The starting design is a 67-residue minibinder that lays three β-strands against a largely helical face of N-(5'-phosphoribosyl)anthranilate isomerase from Prochlorococcus.

Target: MPKTKTLVKICGITSIDQAVQIAELGTNAIGIISVNESPRYISPEKKKEIFKTLKILYPNIERVSVVKNSPIESIIKNFLGEPNETIIQLHGDEDVDYCQQLRQKIPNIGIWKAFRIKNKKDIEKIKIYEKFVDAILLDSWNKETYGGSGKRIEKSYLEELSFSKPWWLAGGVSKEWIYEILKKIKPNGIDISSSVEISPGIKDLEKTKNIIREINK

Starting design: MTVLEFLSQPNAGLKVVRIVKNRDGEEFLLVVQESPDGKNEWGHVFPKDETITPEDVEELRREVRER

Here is the predicted structure of the unmutated complex.
């Protein structure tokens, strides 16, 4: 059977040239962290310049702003008008009403909702979001349970997932896991950050190139 | 004078000057400027062979000073 293409997102981008270099490697989405406590955080002004540059050079790459538990009025203010982003990724405890209000107030921006998964029962709670978002992102790396060092969720929990919307797998995605992801789990996209870094916020271009090639085989 | 010819002269604050290619194979000049403290940067994208006037140069320099 012909393989459906698995999309690739590289998250935690912190500079203009890094973003362009990674876009040149063939990524489908670029993420920028707008969560102050992240070691990959950059200012709104720097984010604007990165996404503006990507919009000109690579308009078809999704430009994803990652936020967490922001007051909805702040999000609406920041993304009303002519945002350079194509996607808002909600990475906190935002509920269905939050997602509905965003859709109503900013109808032309995509909404991705991320969920931290500890066990199989968490997955059933996610399905009610499908009607209100454009994609589901499953963060399989539980930093809170393991003091920030994290452990990957049991792979068998992910193998039978079926959502009516595209879904992305994130959290500890590394070269060792890629084969199983592509053959057994089969998400629509893969979100990669720390496993291709030299240090937080600085990507290793050879690691990034190699993992993109593995996904595209 | 092309933008590339202009930017090849000694200029303060230029971090990156390179040719990049988009997914359609079109070539652009990417220029990244950085504030002296390294905390801010600005991106400029030109078609590879675009020409620039003295007025355009002054506008670009003014943007750097005001940021």
């Amino acid at each position: 059977m012909p393989k459906t293409k698995t999309l690739v997102k590289i998250c935690g981008i912190t500079s203009i040239d890094q973003a362009v270099q990674i876009a040149e490697l063939g990524t489908n989405a670029i993420g920028i962290i707008s969560v102050n406590e992240s070691p990959r955080y950059i200012s709104p002004e720097k984010k604007k310049e990165i996404f503006k540059t990507l919009k000109i050079l690579y308009p078809n790459i999704e430009r994803v702003s990652v936020v967490k538990n922001s007051p909805i009025e702040s999000i609406i203010k920041n993304f009303l008008g002519e945002p350079n982003e194509t996607i808002i990724q909600l990475h906190g405890d935002e509920d269905v009403d939050y997602c509905q209000q965003l859709r109503q107030k900013i109808p032309n921006i995509g909404i991705w909702k991320a969920f931290r998964i500890k066990n199989k029962k968490d997955i059933e709670k996610i399905k009610i979001y499908e009607k209100f978002v454009d994609a589901i992102l499953l963060d399989s790396w539980n930093k809170e349970t393991y003091g920030g060092s994290g452990k990957r969720i049991e792979k068998s929990y992910l193998e039978e997932l079926s959502f009516s919307k595209p879904w992305w797998l994130a959290g500890g995605v590394s070269k060792e896991w890629i084969y199983e992801i592509l053959k057994k789990i089969k998400p629509n996209g893969i979100d990669i950050s720390s496993s291709v870094e030299i240090s937080p916020g600085i990507k290793d271009l050879e690691k990034t190139k190699n993992i993109i090639r593995e996904i595209n085989k | 004078m092309t933008v590339l010819e202009f930017l090849s002269q000694p200029n303060a604050g230029l971090k990156v000057v390179r040719i990049v290619k988009n997914r359609d194979g079109e070539e652009f000049l990417l220029v990244v400027q950085e504030s002296p403290d390294g905390k801010n940067e600005w991106g400029h994208v030109f078609p590879k062979d675009e020409t620039i006037t003295p007025e355009d140069v002054e506008e670009l320099r003014r943007e750097v000073r005001e940021r």

Binder Val20, Phe28 and Val45 gather around target Leu57, while binder Leu30 and Val32 cover target Val20 and Ile16, respectively. Binder Arg18 forms salt bridges with target Asp17 and Glu24. All structures and binding effects here are computed rather than measured, and may be mistaken.

The Val16His + Glu41Leu mutant shows a large loss of predicted affinity. Binder Val16 only grazes target Asp17, whereas Glu41, on the third strand, rests against target Ser15, Ile16 and Lys46 and hydrogen-bonds to the Ile16 backbone. A leucine side chain cannot make that bond, but the mutant has no reliable pose and neither mutation is isolated. The starting sequence remains the working design.

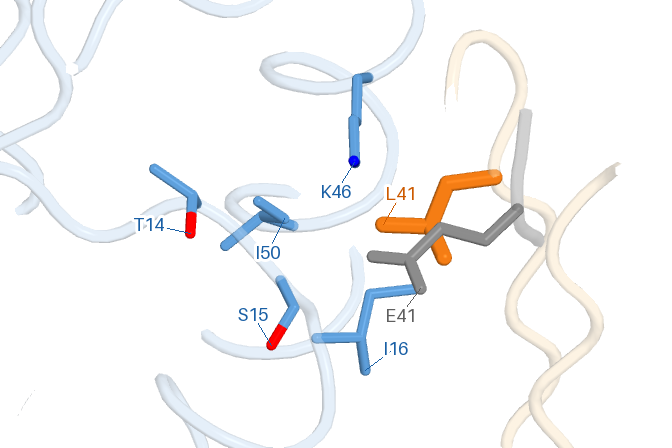
Glu41Leu, with the old side chain gray, the new one orange, and target Thr14, Ser15, Ile16, Lys46 and Ile50 blue. Each close-up shows one of several predicted models, with close polar atoms joined by dashes; the description keeps to bonds found in a majority of the models.

For the Leu60Phe mutant, computed affinity holds steady. Binder position 60 lies in the second helix, where neither side chain keeps contact with the target, so the ring presumably has nothing to engage. The mutation is not kept.

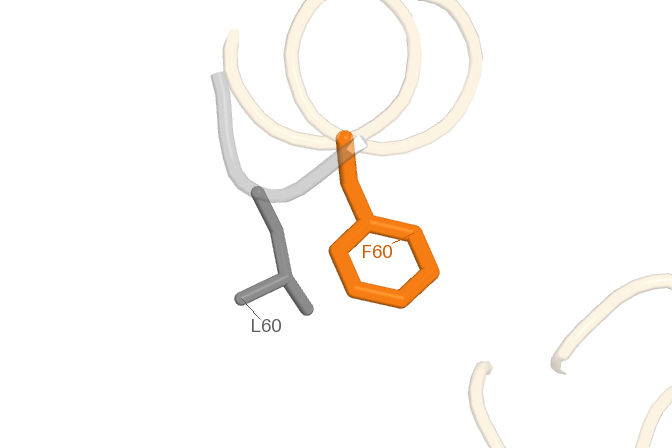
Leu60Phe, with the old binder laid onto the new pose and no target residue close enough to draw.

Modelling Phe28Val + Glu41Asp gives severely impaired binding. On the second strand, binder Phe28 leans on target Leu57, which valine scarcely reaches. Binder Asp41 still touches target Ile16 but loses the hydrogen bond and the Ser15 and Lys46 contacts. Binder Arg23 also shifts from target Ala23, Gly26 and Thr27 toward Leu57, Pro59 and Asn60. Either shortened side chain could be responsible, and both are discarded.

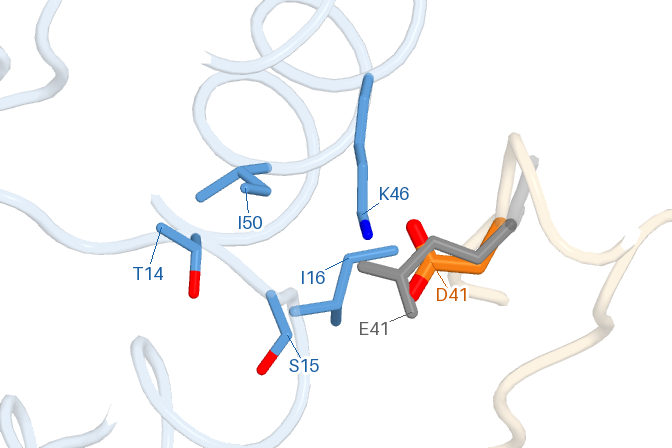
Glu41Asp beside target Thr14, Ser15, Ile16, Lys46 and Ile50.

Val45Ile leaves predicted affinity level with the working design. Both side chains contact target Ile56 and Leu57 from the third strand, and isoleucine also reaches Thr53. The site appears to accept an extra carbon without rewarding it, so valine stays.

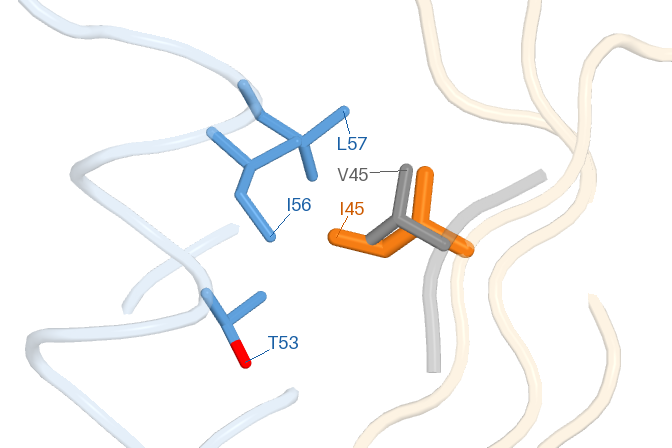
Val45Ile beside target Thr53, Ile56 and Leu57.

For Val20His + Gly43Trp, expected affinity declines sharply. Binder Val20, on the first strand, meets the nonpolar target residues Val20 and Leu57, while the backbone of binder Gly43, on the third, hydrogen-bonds to target Glu49 and Lys52. Added polarity at one site or bulk at the other could disrupt the fit, but the mutant cannot be placed with confidence. Neither mutation is retained.

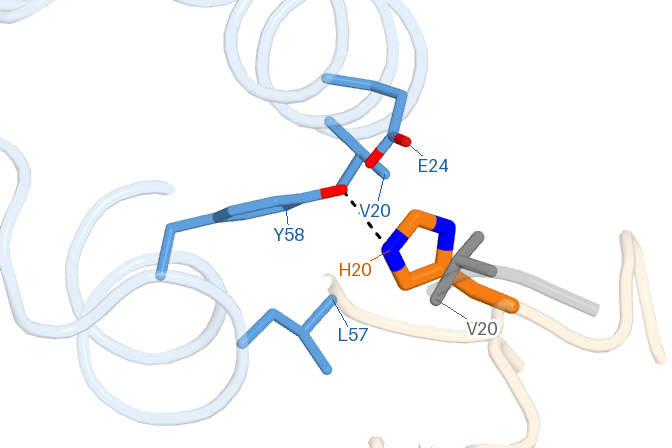
Val20His among target Val20, Glu24, Leu57 and Tyr58.

The prediction for Arg23Met + Gly43Asp is greatly weakened binding. From a binder loop, Arg23 hydrogen-bonds to the backbone of target Ala23 and Thr27, which a methionine side chain cannot do. Aspartate at binder position 43 may also repel target Glu49. With no dependable pose, both explanations remain inferences, and the pair is dropped.

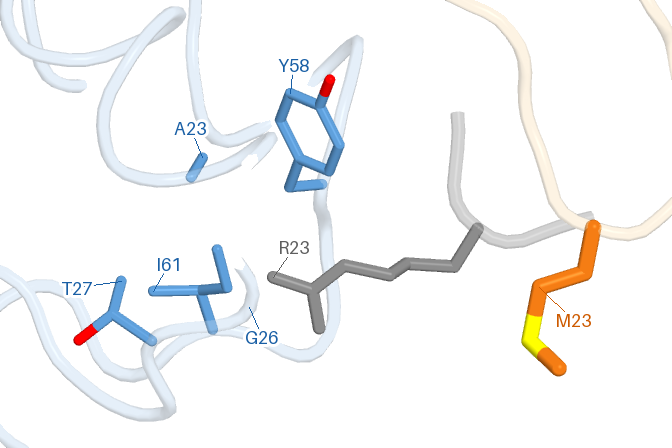
Arg23Met laid onto the earlier design's pose, with target Ala23, Gly26, Thr27, Tyr58 and Ile61.

Arg23Gln + Asp56Glu brings a gain in predicted affinity. Binder Gln23 gives up arginine's hydrogen bonds and lies along target Tyr58, Pro59 and Asn60, bonding to the Asn60 backbone and pairing its own backbone with that of Leu57. Binder Asn22 now touches target Leu57 too. Position 56, in the binder's second helix, has no lasting contact before or after. The loop's new fit is a plausible cause, although the mutations are not tested separately. This mutant becomes the working design.

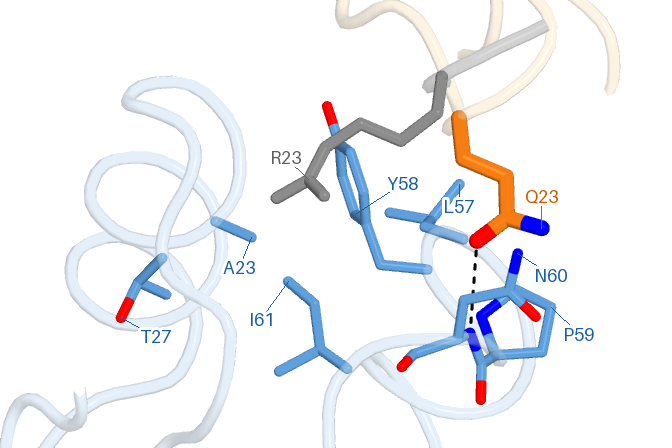
Arg23Gln with target Ala23, Thr27 and Leu57 through Ile61.

For Asn22Glu, modelled affinity falls steeply. Binder Asn22, on the first strand, sits against target Leu57, whereas glutamate only brushes Ile56 and Leu57. Despite some new packing elsewhere, the binder loses its backbone hydrogen bonds to target Leu57 and Tyr58 and its salt bridge to Glu24. A charge beside this nonpolar patch probably unsettles the strand, and asparagine is retained.

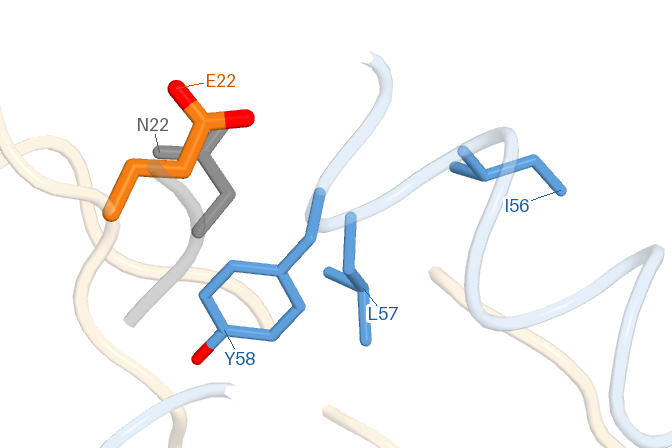
Asn22Glu beside target Ile56, Leu57 and Tyr58.

Modelling Leu30Lys + Val45Thr gives much poorer binding. In the working design, binder Leu30 on the second strand covers target Asp17 and Val20, and binder Val45 covers target Ile56 and Leu57. Both mutations bring polar groups to largely hydrophobic contacts, where shedding water would be costly. No credible pose emerges to support this inference, and both are set aside.

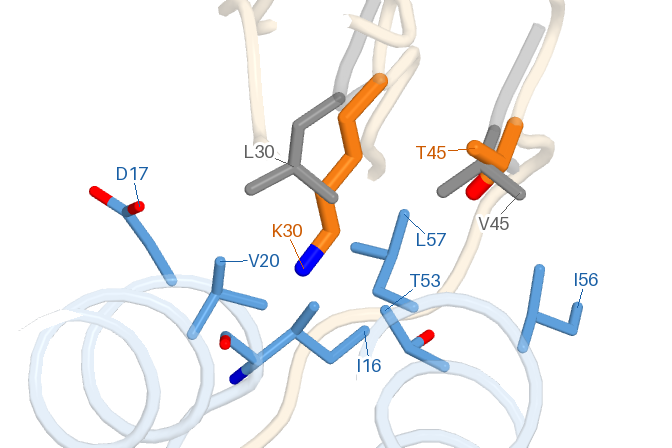
Leu30Lys + Val45Thr laid onto the earlier design's pose, with target Ile16, Asp17, Val20, Thr53, Ile56 and Leu57.

Gln23Phe + Phe28Met yields about the same predicted affinity as the working design. Binder Phe23 keeps the backbone pairing with target Leu57 and still meets Pro59 and Asn60, but loses the Tyr58 contact and the Asn60 hydrogen bond. Binder Met28 takes over the contact with target Leu57, and binder Val20 gains one with target Glu24. Preserving the interactions around Leu57 may be enough. The working design is unchanged.

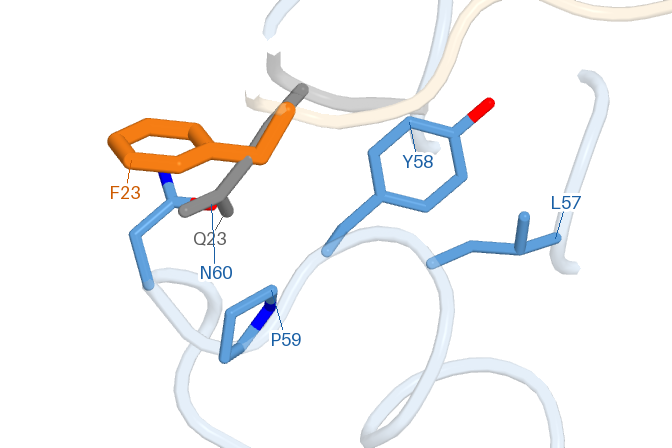
Gln23Phe against target Leu57, Tyr58, Pro59 and Asn60.

For Glu41Asp alone, computed affinity declines. Aspartate forms a salt bridge with target Lys46 but loses Ser15 and Ile16, including the backbone hydrogen bond, while binder Trp42 comes away from target Glu49. Since the charge is the same, glutamate's extra reach appears to be what matters. Glu41 stays.

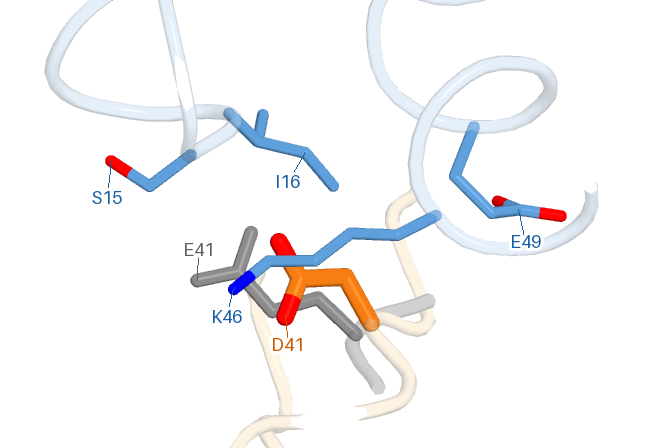
Glu41Asp with target Ser15, Ile16, Lys46 and Glu49.

The prediction for His44Tyr is improved binding. Neither residue at this third-strand position keeps contact with the target, so the contacts do not explain the gain. Tyrosine suits β-strands and might steady the binder's sheet. The mutation joins Arg23Gln + Asp56Glu in the working design.

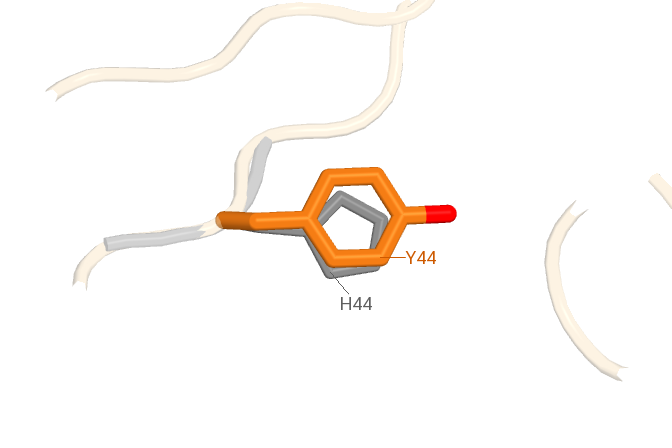
His44Tyr, with no target residue near enough to draw.

Gly43Ile leads to a loss of predicted affinity. Isoleucine contacts target Ile16, Glu49, Ile50 and Thr53 and keeps the backbone hydrogen bond to Glu49, but not the one to Lys52. Contacts also shift elsewhere: some form, but binder Arg18 loses its salt bridge to target Glu24, and binder Val20 leaves target Leu57. The added bulk seems to displace the sheet, so glycine is kept.

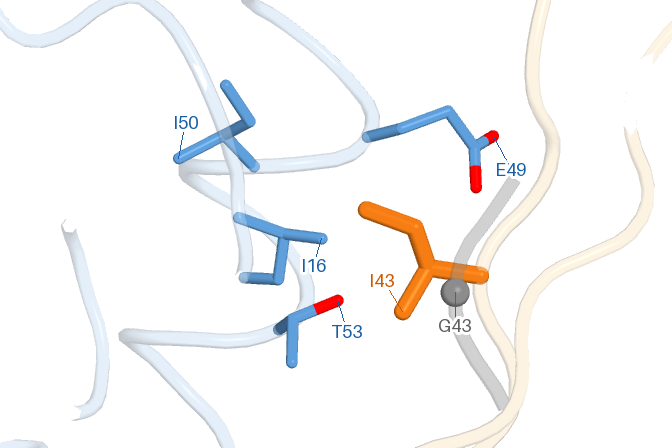
Gly43Ile among target Ile16, Glu49, Ile50 and Thr53.

For Asn40Gln, expected affinity is about the same. This binder loop residue hydrogen-bonds to target Ser43 in both forms, and glutamine adds a bond to the Lys46 backbone. The new bond may simply replace one with water, and the mutation is not adopted.

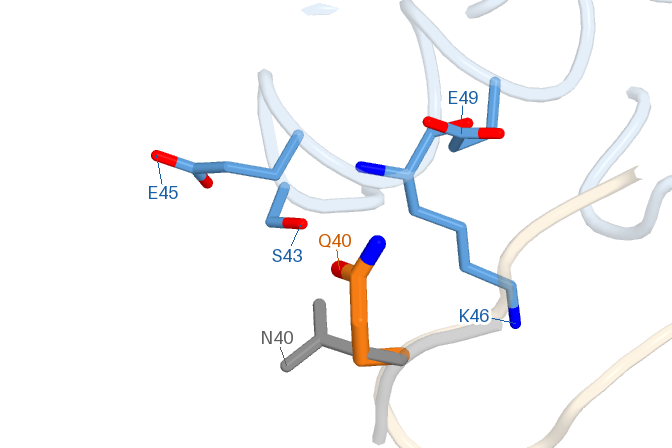
Asn40Gln near target Ser43, Glu45, Lys46 and Glu49.

Modelling Phe28Met + Leu60Phe gives essentially unaltered binding. Methionine again stands in for phenylalanine against target Leu57, binder Val20 picks up target Glu24, and binder Phe60 has no persistent target contact. Position 28 apparently does not require an aromatic ring. Neither mutation is carried forward.

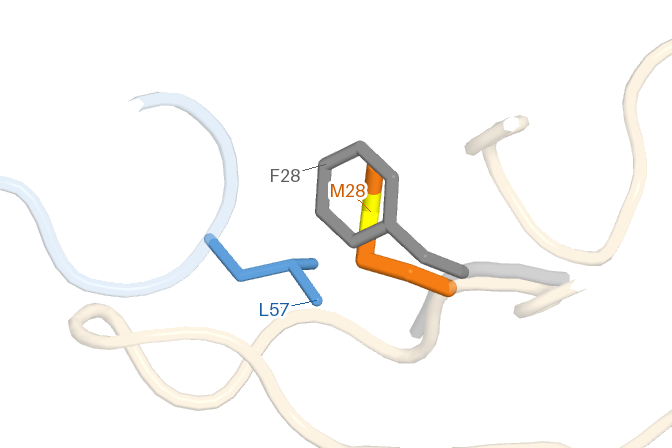
Phe28Met against target Leu57.

The best design overall is Arg23Gln + His44Tyr + Asp56Glu, which has a confidently modelled interface and is predicted to bind far better than the starting design.

Final design: MTVLEFLSQPNAGLKVVRIVKNQDGEEFLLVVQESPDGKNEWGYVFPKDETITPEEVEELRREVRER

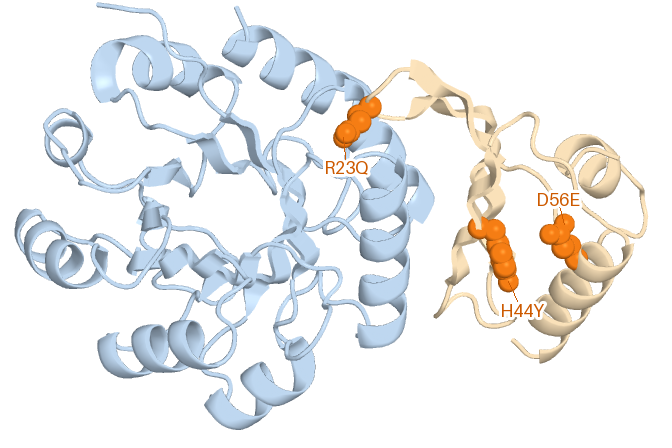
The final complex, with the target pale blue, the binder pale orange and the side chains that differ from the start as orange spheres.

The predictions favor a binder sheet that covers target Ile16, Val20, Ile56 and Leu57 with nonpolar side chains. On the binder, these are valine at 20 and 32, leucine at 30, phenylalanine or methionine at 28, and valine or isoleucine at 45. Polar contacts frame this patch: binder Arg18 pairs with target Asp17 and Glu24, binder Glu41 reaches the backbone of target Ile16, and the binder backbone at 21 and 23 bonds to target Tyr58 and Leu57. Neutral Asn22 and small Gly43 are preferred to the replacements tried. Gln23 is favored in combination with Glu56, and Tyr44 is favored without any steady target contact.

The predictions argue against a negative charge at binder position 22, a shorter side chain at 41 and bulk at 43. Less certainly, because the evidence comes from paired mutations, they also disfavor a small residue at 28 and polar residues at 20, 30 and 45.